Side-chain swaps in a minibinder against a C-deglycosylation enzyme beta subunit

The starting design is a 64-residue minibinder that lays its first strand alongside a strand of the target, the beta subunit of a Novosphingobium C-deglycosylation enzyme, and rests its first helix on neighbouring loops.

Target sequence: MLEKHMVVTRHFNNVYDDGVATGFRLGVRIPYYRGVWLAVISRFELTVDGDAFAPDTLRVAYKGEEYSMEELAVAETVHWDFGDVLTLIAPKAGGLDPGLHRVELALTLLPAFTTIVGRTERALTLVQ

Starting binder: QDHESLELTFPAPPTEAQKKEIVPIVLHHKREVGSLSRDSVREMLKNLKDKEFVEYVIDVVEKQ

In silico complex, binder last:
């Protein structure tokens, strides 16, 4: 069955540096009828199990590059293609425990004439 | 429980050309969530002043 949510199930994992979990990632599909340039992304607001992450600490990985929110805001030549999964990365020492987590995400997009806020709340399973 | 919603805000009243882009945004969201009530569309577009156009969008989306 095709994934229909803004936050996808397959890309929810811890991230590691030299064998130590430094945070976690999740996959995001654009909640819009077409792709946008990365600079159209205004912000992400992430909460996991009631713990809100400071937006400026989030990072994006897409098409082989990794962006801070400041770098994302000026990424005017990289296109988030419709249907593509973009990776959102959150810092968390030790990562998340394996098992079920409640993930809440709000994404704000600024296409030319409107501000779009997509919100999702999902129970997602973290394997490792 | 899983939940997904979309809200549109307009810094200026949209032009007639821009209004044409609102329909596909709402239709795509309906396809993603499976069903979308008339009240959900009104909530999604609650900040749009042209309420006759909101009702037009609802009618078009309901037929899809």
């Amino acid at each position: 069955m095709l994934e229909k949510h803004m936050v996808v199930t397959r890309h929810f994992n811890n991230v590691y540096d030299d064998g130590v979990a430094t945070g976690f990632r999740l996959g995001v599909r654009i909640p819009y009828y077409r792709g946008v340039w990365l600079a159209v992304i205004s912000r992400f607001e992430l909460t996991v199990d009631g713990d809100a992450f400071a937006p400026d600490t989030l990072r994006v990985a897409y098409k082989g590059e990794e962006y801070s929110m400041e770098e994302l805001a000026v990424a005017e030549t990289v296109h988030w293609d419709f249907g593509d999964v973009l990776t959102l990365i959150a810092p968390k020492a030790g990562g998340l425990d394996p098992g079920l987590h409640r993930v809440e995400l709000a994404l704000t997009l600024l296409p030319a004439f409107t501000t779009i806020v997509g919100r999702t709340e999902r129970a997602l399973t973290l394997v490792q | 429980q899983d939940h997904e919603s979309l809200e549109l805000t307009f810094p200026a009243p949209p032009t007639e050309a821009q209004k044409k882009e609102i329909v596909p945004i709402v239709l795509h969201h309906k396809r993603e969530v499976g069903s979308l009530s008339r009240d959900s569309v009104r909530e999604m577009l609650k900040n749009l002043k042209d309420k006759e156009f909101v009702e037009y969008v609802i009618d078009v989306v309901e037929k899809q």

Binder residues 3, 5, 7 and 9 pair backbone to backbone with target residues 121, 119, 117 and 115, while the helix meets target Tyr32, Tyr33, Phe82 and Phe113. All structures and binding effects here come from computation rather than measurement. Residues are the binder's unless marked as the target's, and each round builds on the best design so far, called the reference.

In round 1, Phe10→Tyr/Glu32→Asp is predicted to make the binder far less sticky. Phe10, in the loop after the strand, lies against target Phe113 and Thr114, while Glu32 on the helix touches target Lys4 and forms a salt bridge with target Arg29. The variant has no reliable placement, so the added hydroxyl and the shortened acid are both suspects.

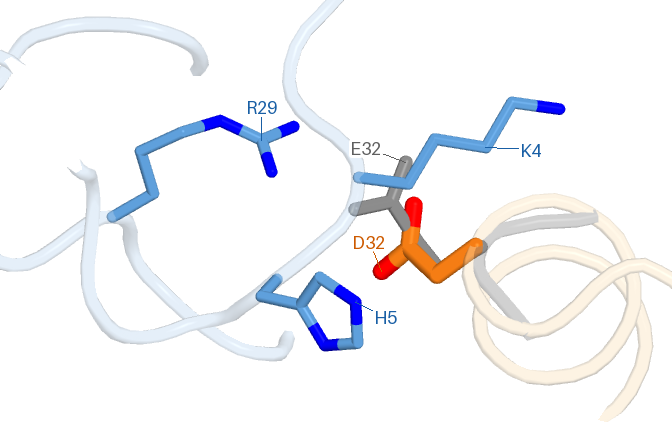
Glu32→Asp, overlaid on the earlier pose near target Lys4, His5 and Arg29, with the old side chain gray, the new one orange and target residues blue. In every panel, a dashed line is a polar contact in that particular model; the text goes by what most predictions agree on, which may be fewer bonds.

Round 2's variant, Ile25→Trp/His28→Val, is computed to be strongly affinity-lowering. Both helix residues sit against target Tyr32 and Tyr33, and His28 also touches target Phe82 and hydrogen-bonds to the target Tyr32 backbone. No dependable complex emerges. Tryptophan may be too bulky, and valine cannot supply that bond.

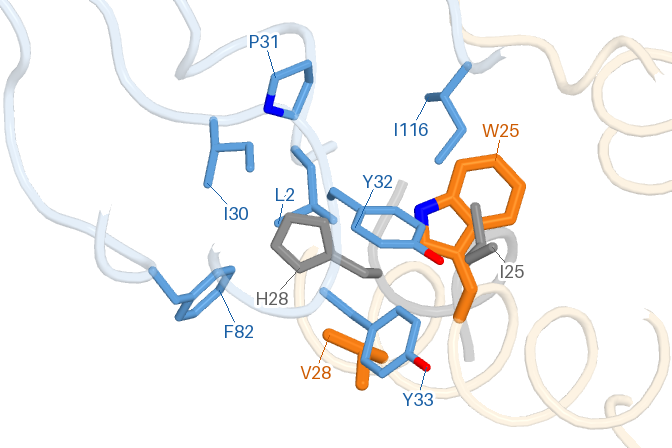
Ile25→Trp/His28→Val near target Tyr32, Tyr33 and Phe82.

With Thr9→Val/Pro24→Ala in round 3, the modelled complex binds much less tightly than the reference. Thr9 bonds through its backbone to target Thr114 and Thr115, and Pro24 on the helix leans on target Tyr33. The variant's position is uncertain. Valine keeps the same backbone groups, so losing the proline ring may matter, though neither swap is tested alone.

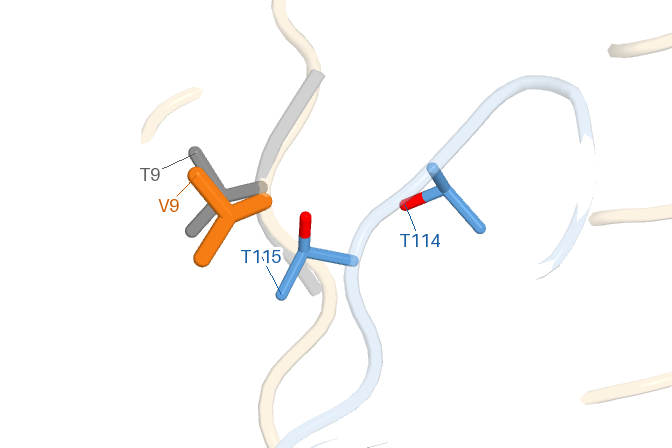
Thr9→Val beside target Thr114 and Thr115.

In round 4, the predicted affinity of Asp2→Asn/Ile25→Phe trails the reference badly, with no trustworthy docking. Asp2, just before the strand, forms a salt bridge with target Arg122 that neutral asparagine cannot make. Phenylalanine, meanwhile, could crowd the target tyrosines beside position 25.

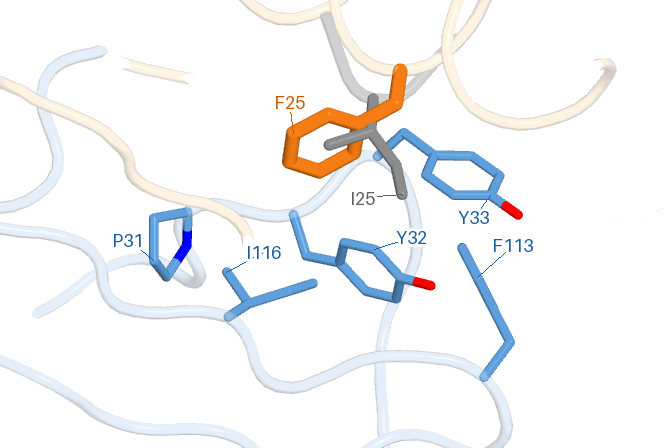
Ile25→Phe among target Tyr32, Tyr33, Phe113 and Ile116.

Round 5's Ser5→Asp/Leu6→Met is expected to leave the binder much less sticky. On the strand, Asp5 keeps serine's backbone pairing with target Arg119, and Met6 touches target Pro31 and Ile116 as leucine does. Glu7 gains a salt bridge to target Arg119 while Glu32 loses its own to target Arg29. That exchange hardly explains so large a drop.

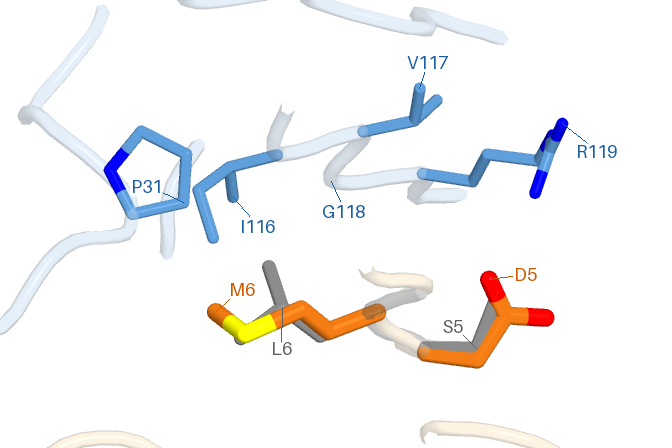
Ser5→Asp/Leu6→Met near target Pro31, Ile116 and Arg119.

Asp2→Pro/Ile25→Asn, in round 6, also comes out as sharply affinity-lowering in the prediction, and its binding mode is unresolved. Proline removes the charge facing target Arg122, and asparagine puts a polar amide where isoleucine covers aromatic rings. Either could be costly.

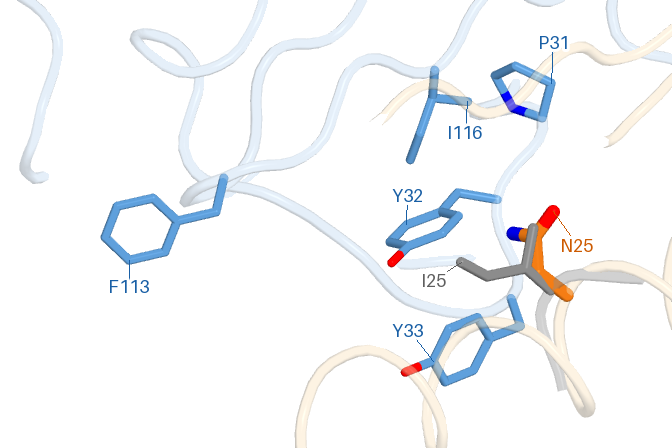
Ile25→Asn near target Tyr32, Tyr33 and Ile116.

In round 7, the His28→Phe/Glu32→Asn complex is predicted to bind more tightly than the reference. Phe28 gives up histidine's hydrogen bond but keeps contact with target Tyr32, Tyr33 and Phe82 and adds target Pro31. Asn32 loses the salt bridge to target Arg29, still touches target Lys4, and now pairs with it backbone to backbone. Broader nonpolar contact, the new backbone bond, or both may account for the gain. This variant becomes the reference.

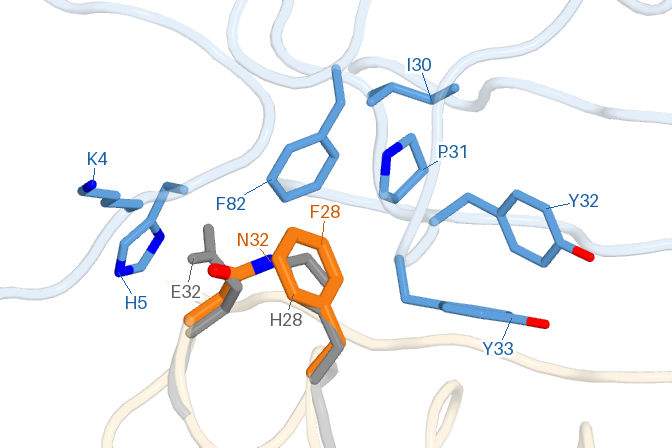
His28→Phe/Glu32→Asn with target Lys4, Pro31, Tyr32, Tyr33 and Phe82.

The computed affinity of round 8's His3→Gln/Thr9→Tyr falls short of the reference. Both strand positions keep their backbone bonds, Gln3 to target Thr120 and Glu121, and Tyr9 to target Thr114 and Thr115. Tyrosine also reaches target Val117, but Glu4 loses a hydrogen bond to target Thr120, which may offset the added contact.

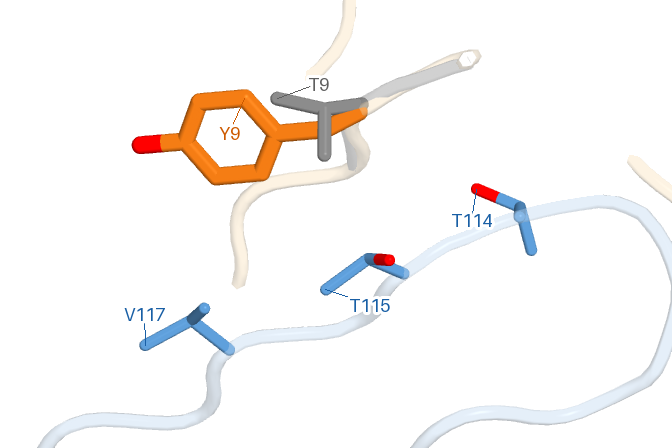
Thr9→Tyr beside target Thr114, Thr115 and Val117.

In round 9, Glu21→Phe/Ile25→Val renders the modelled binder far less sticky. On the helix, Phe21 still touches target Phe113 but lacks glutamate's hydrogen bond to target Tyr33. Val25 meets the same target tyrosines as isoleucine with one carbon fewer. The lost bond and a looser fit are both plausible causes.

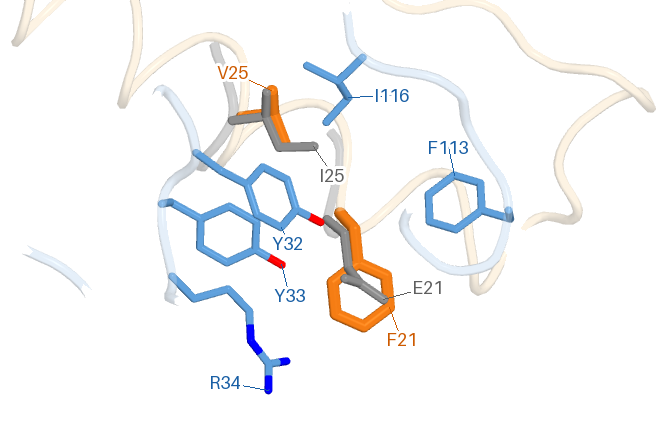
Glu21→Phe/Ile25→Val near target Tyr32, Tyr33 and Phe113.

Round 10's Leu6→Asp/Pro11→Lys is predicted to be heavily affinity-lowering and finds no convincing seat on the target. Aspartate brings a charge to leucine's nonpolar spot against target Pro31 and Ile116, a likely penalty. Pro11 only grazes target Phe113 and Thr114, but replacing it could loosen its loop.

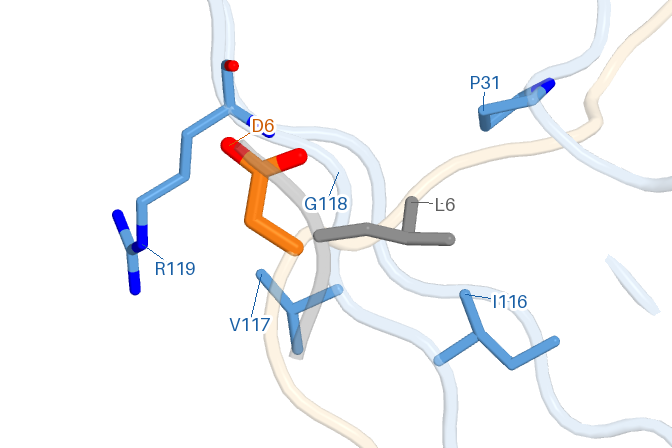
Leu6→Asp, overlaid on the earlier pose near target Pro31 and Ile116.

With Leu6→Ile/Gly34→Ser in round 11, the complex is expected to bind far less tightly than the reference. Ile6 keeps target Ile116 but loses target Pro31, suggesting that shape matters as well as hydrophobicity. Loop residue Gly34 only brushes target Glu3, and serine there makes no lasting contact. Glu4 also loses its packing against target Met6.

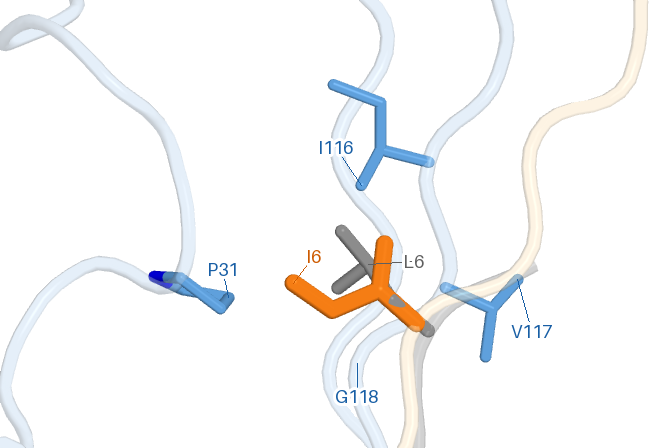
Leu6→Ile near target Pro31 and Ile116.

In round 12, the modelled affinity of Phe10→Gln/Phe28→Arg lags far behind the reference, and the binder cannot be placed with confidence. One ring is lost beside target Phe113 and another beside target Pro31, Tyr32, Tyr33 and Phe82. Glutamine may cover its patch poorly, and arginine may be too long or too charged for its own.

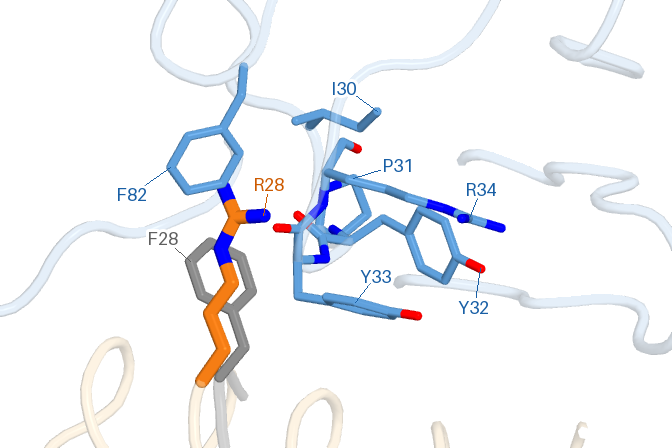
Phe28→Arg, overlaid on the earlier pose near target Tyr32, Tyr33 and Phe82.

Round 13's Leu8→Tyr/Pro24→Gly is computed to make the binder much less sticky, with no settled pose. Leu8 on the strand makes only glancing contact with target residues 114 to 116, yet there may be no room for tyrosine. Glycine removes the side chain resting on target Tyr33 and tends to destabilize helices.

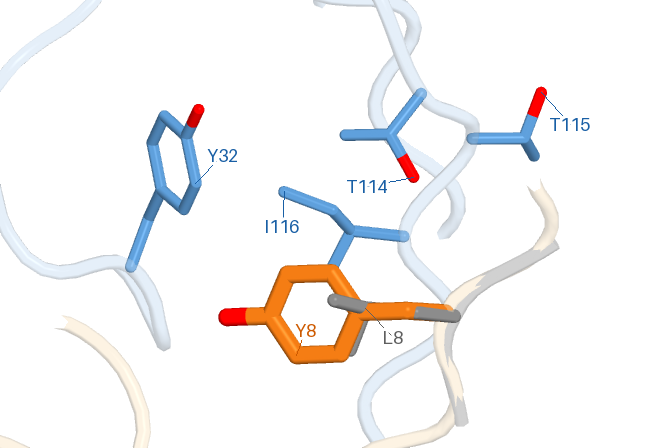
Leu8→Tyr near target Tyr32, Thr114, Thr115 and Ile116.

Gln18→Asn/Glu21→Ile, in round 14, is likewise modelled as strongly affinity-lowering, and its docking is unreliable. Both original helix residues lie against target Phe113. Asparagine may not reach it, and isoleucine, like phenylalanine earlier, cannot hydrogen-bond to target Tyr33.

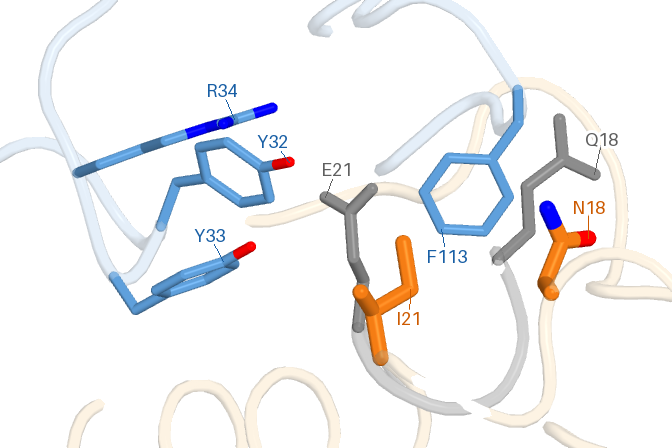
Gln18→Asn/Glu21→Ile, overlaid on the earlier pose near target Tyr33 and Phe113.

In round 15, the Glu4→Gln/Val33→Trp complex is predicted to bind much less tightly than the reference. Val33, at the helix end, scarcely meets target Glu3, whereas tryptophan lies against target Met6, Pro31 and Gly118, and Asp2 picks up target His5. On the strand, Gln4 keeps the bond to the target Met6 backbone and adds one to that of target Lys4. However, it loses glutamate's hydrogen bonds to target His5 and Thr120 and its packing on target Met6. Those losses, or strain from the large ring, may outweigh the gains.

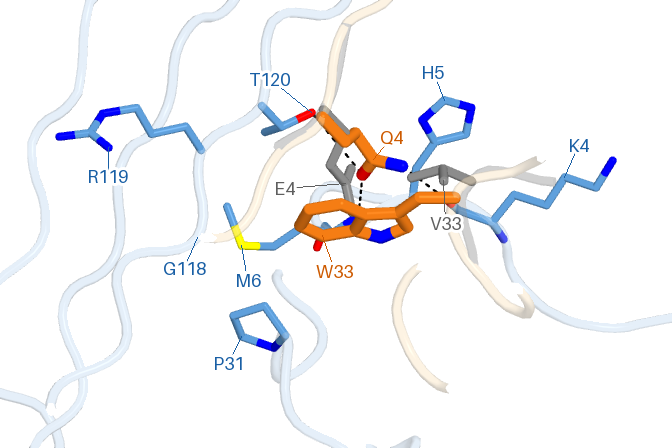
Glu4→Gln/Val33→Trp near target His5, Met6, Pro31, Gly118 and Thr120.

The expected affinity of round 16's Leu6→Ala/Ile25→Leu sits far below the reference, with no credible binding position. Alanine probably leaves a gap against target Pro31 and Ile116, and leucine presents a differently branched shape to target Tyr32 and Tyr33.

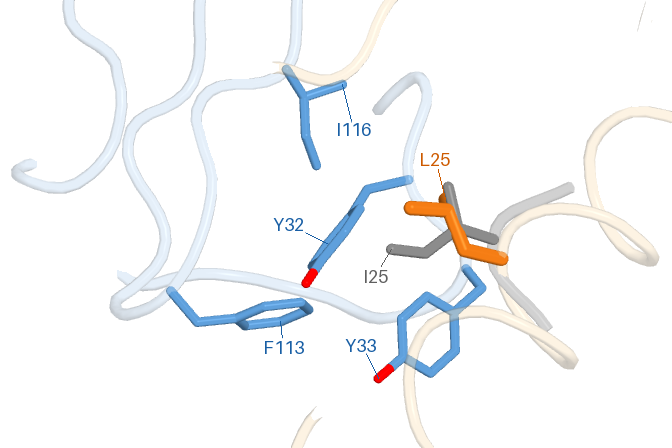
Ile25→Leu among target Tyr32, Tyr33, Phe113 and Ile116.

In round 17, Phe28→Asn/Arg38→Glu is predicted to make the binder stickier. Asn28 gives up packing on target Pro31 and Tyr32, keeps target Tyr33 and Phe82, and restores the hydrogen bond to the target Tyr32 backbone. Evidently position 28 need not be aromatic. Ile25 gains contact with target Ile116, while Glu4 loses its hydrogen bond to target His5. Position 38, in the second helix, has no stable target contact before or after, but an indirect effect of its charge reversal cannot be excluded. Both swaps are kept.

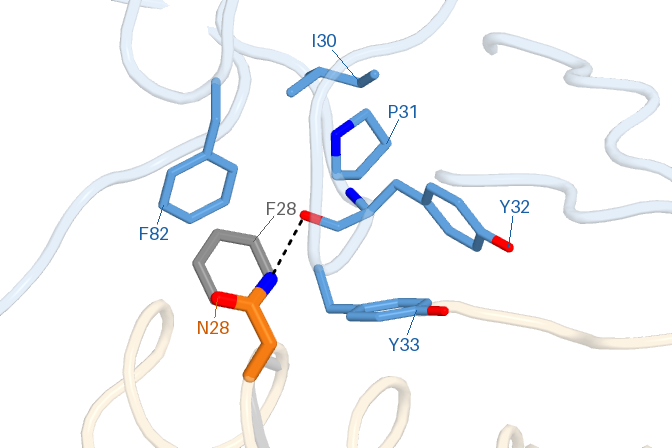
Phe28→Asn near target Pro31, Tyr32, Tyr33 and Phe82.

The best design overall is therefore His28→Asn/Glu32→Asn/Arg38→Glu relative to the start. It is predicted to bind far better than the starting binder, with a confidently modelled interface.

Final binder: QDHESLELTFPAPPTEAQKKEIVPIVLNHKRNVGSLSEDSVREMLKNLKDKEFVEYVIDVVEKQ

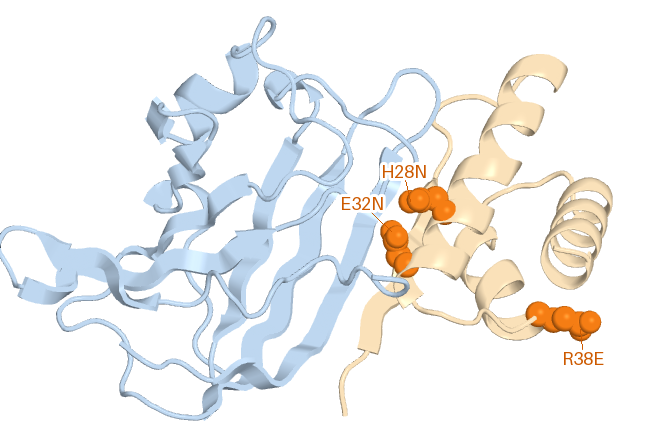
The final complex, with the target pale blue, the binder pale orange and side chains that differ from the start as orange spheres.

Every swap came with a partner, so preferences at single positions remain inferences. The predictions favor a strand paired along target residues 115 to 121, with Leu6 against target Pro31 and Ile116, Leu8 against target Ile116, and Phe10 against target Phe113. Near the binder's N-terminus, they favor keeping Asp2 by target Arg122 and Glu4 bonded to target Thr120 and the target Met6 backbone.

On the helix, they favor Gln18 and Ile22 against target Phe113, a hydrogen-bond acceptor such as Glu21 facing target Tyr33, and the compact nonpolar shapes of Pro24 and Ile25. Position 28 accommodates an aromatic ring or a small amide that bonds to the target Tyr32 backbone, and the best design has the amide. Neutral Asn32 suits the contact with target Lys4, and the salt bridge to target Arg29 appears dispensable. Avoid even conservative replacements of Leu6 and Ile25, loss of Phe10 or Pro24, purely nonpolar side chains at 21, and large rings added at 8, 9 or 33, since every variant carrying one of these is predicted to bind more weakly than its reference.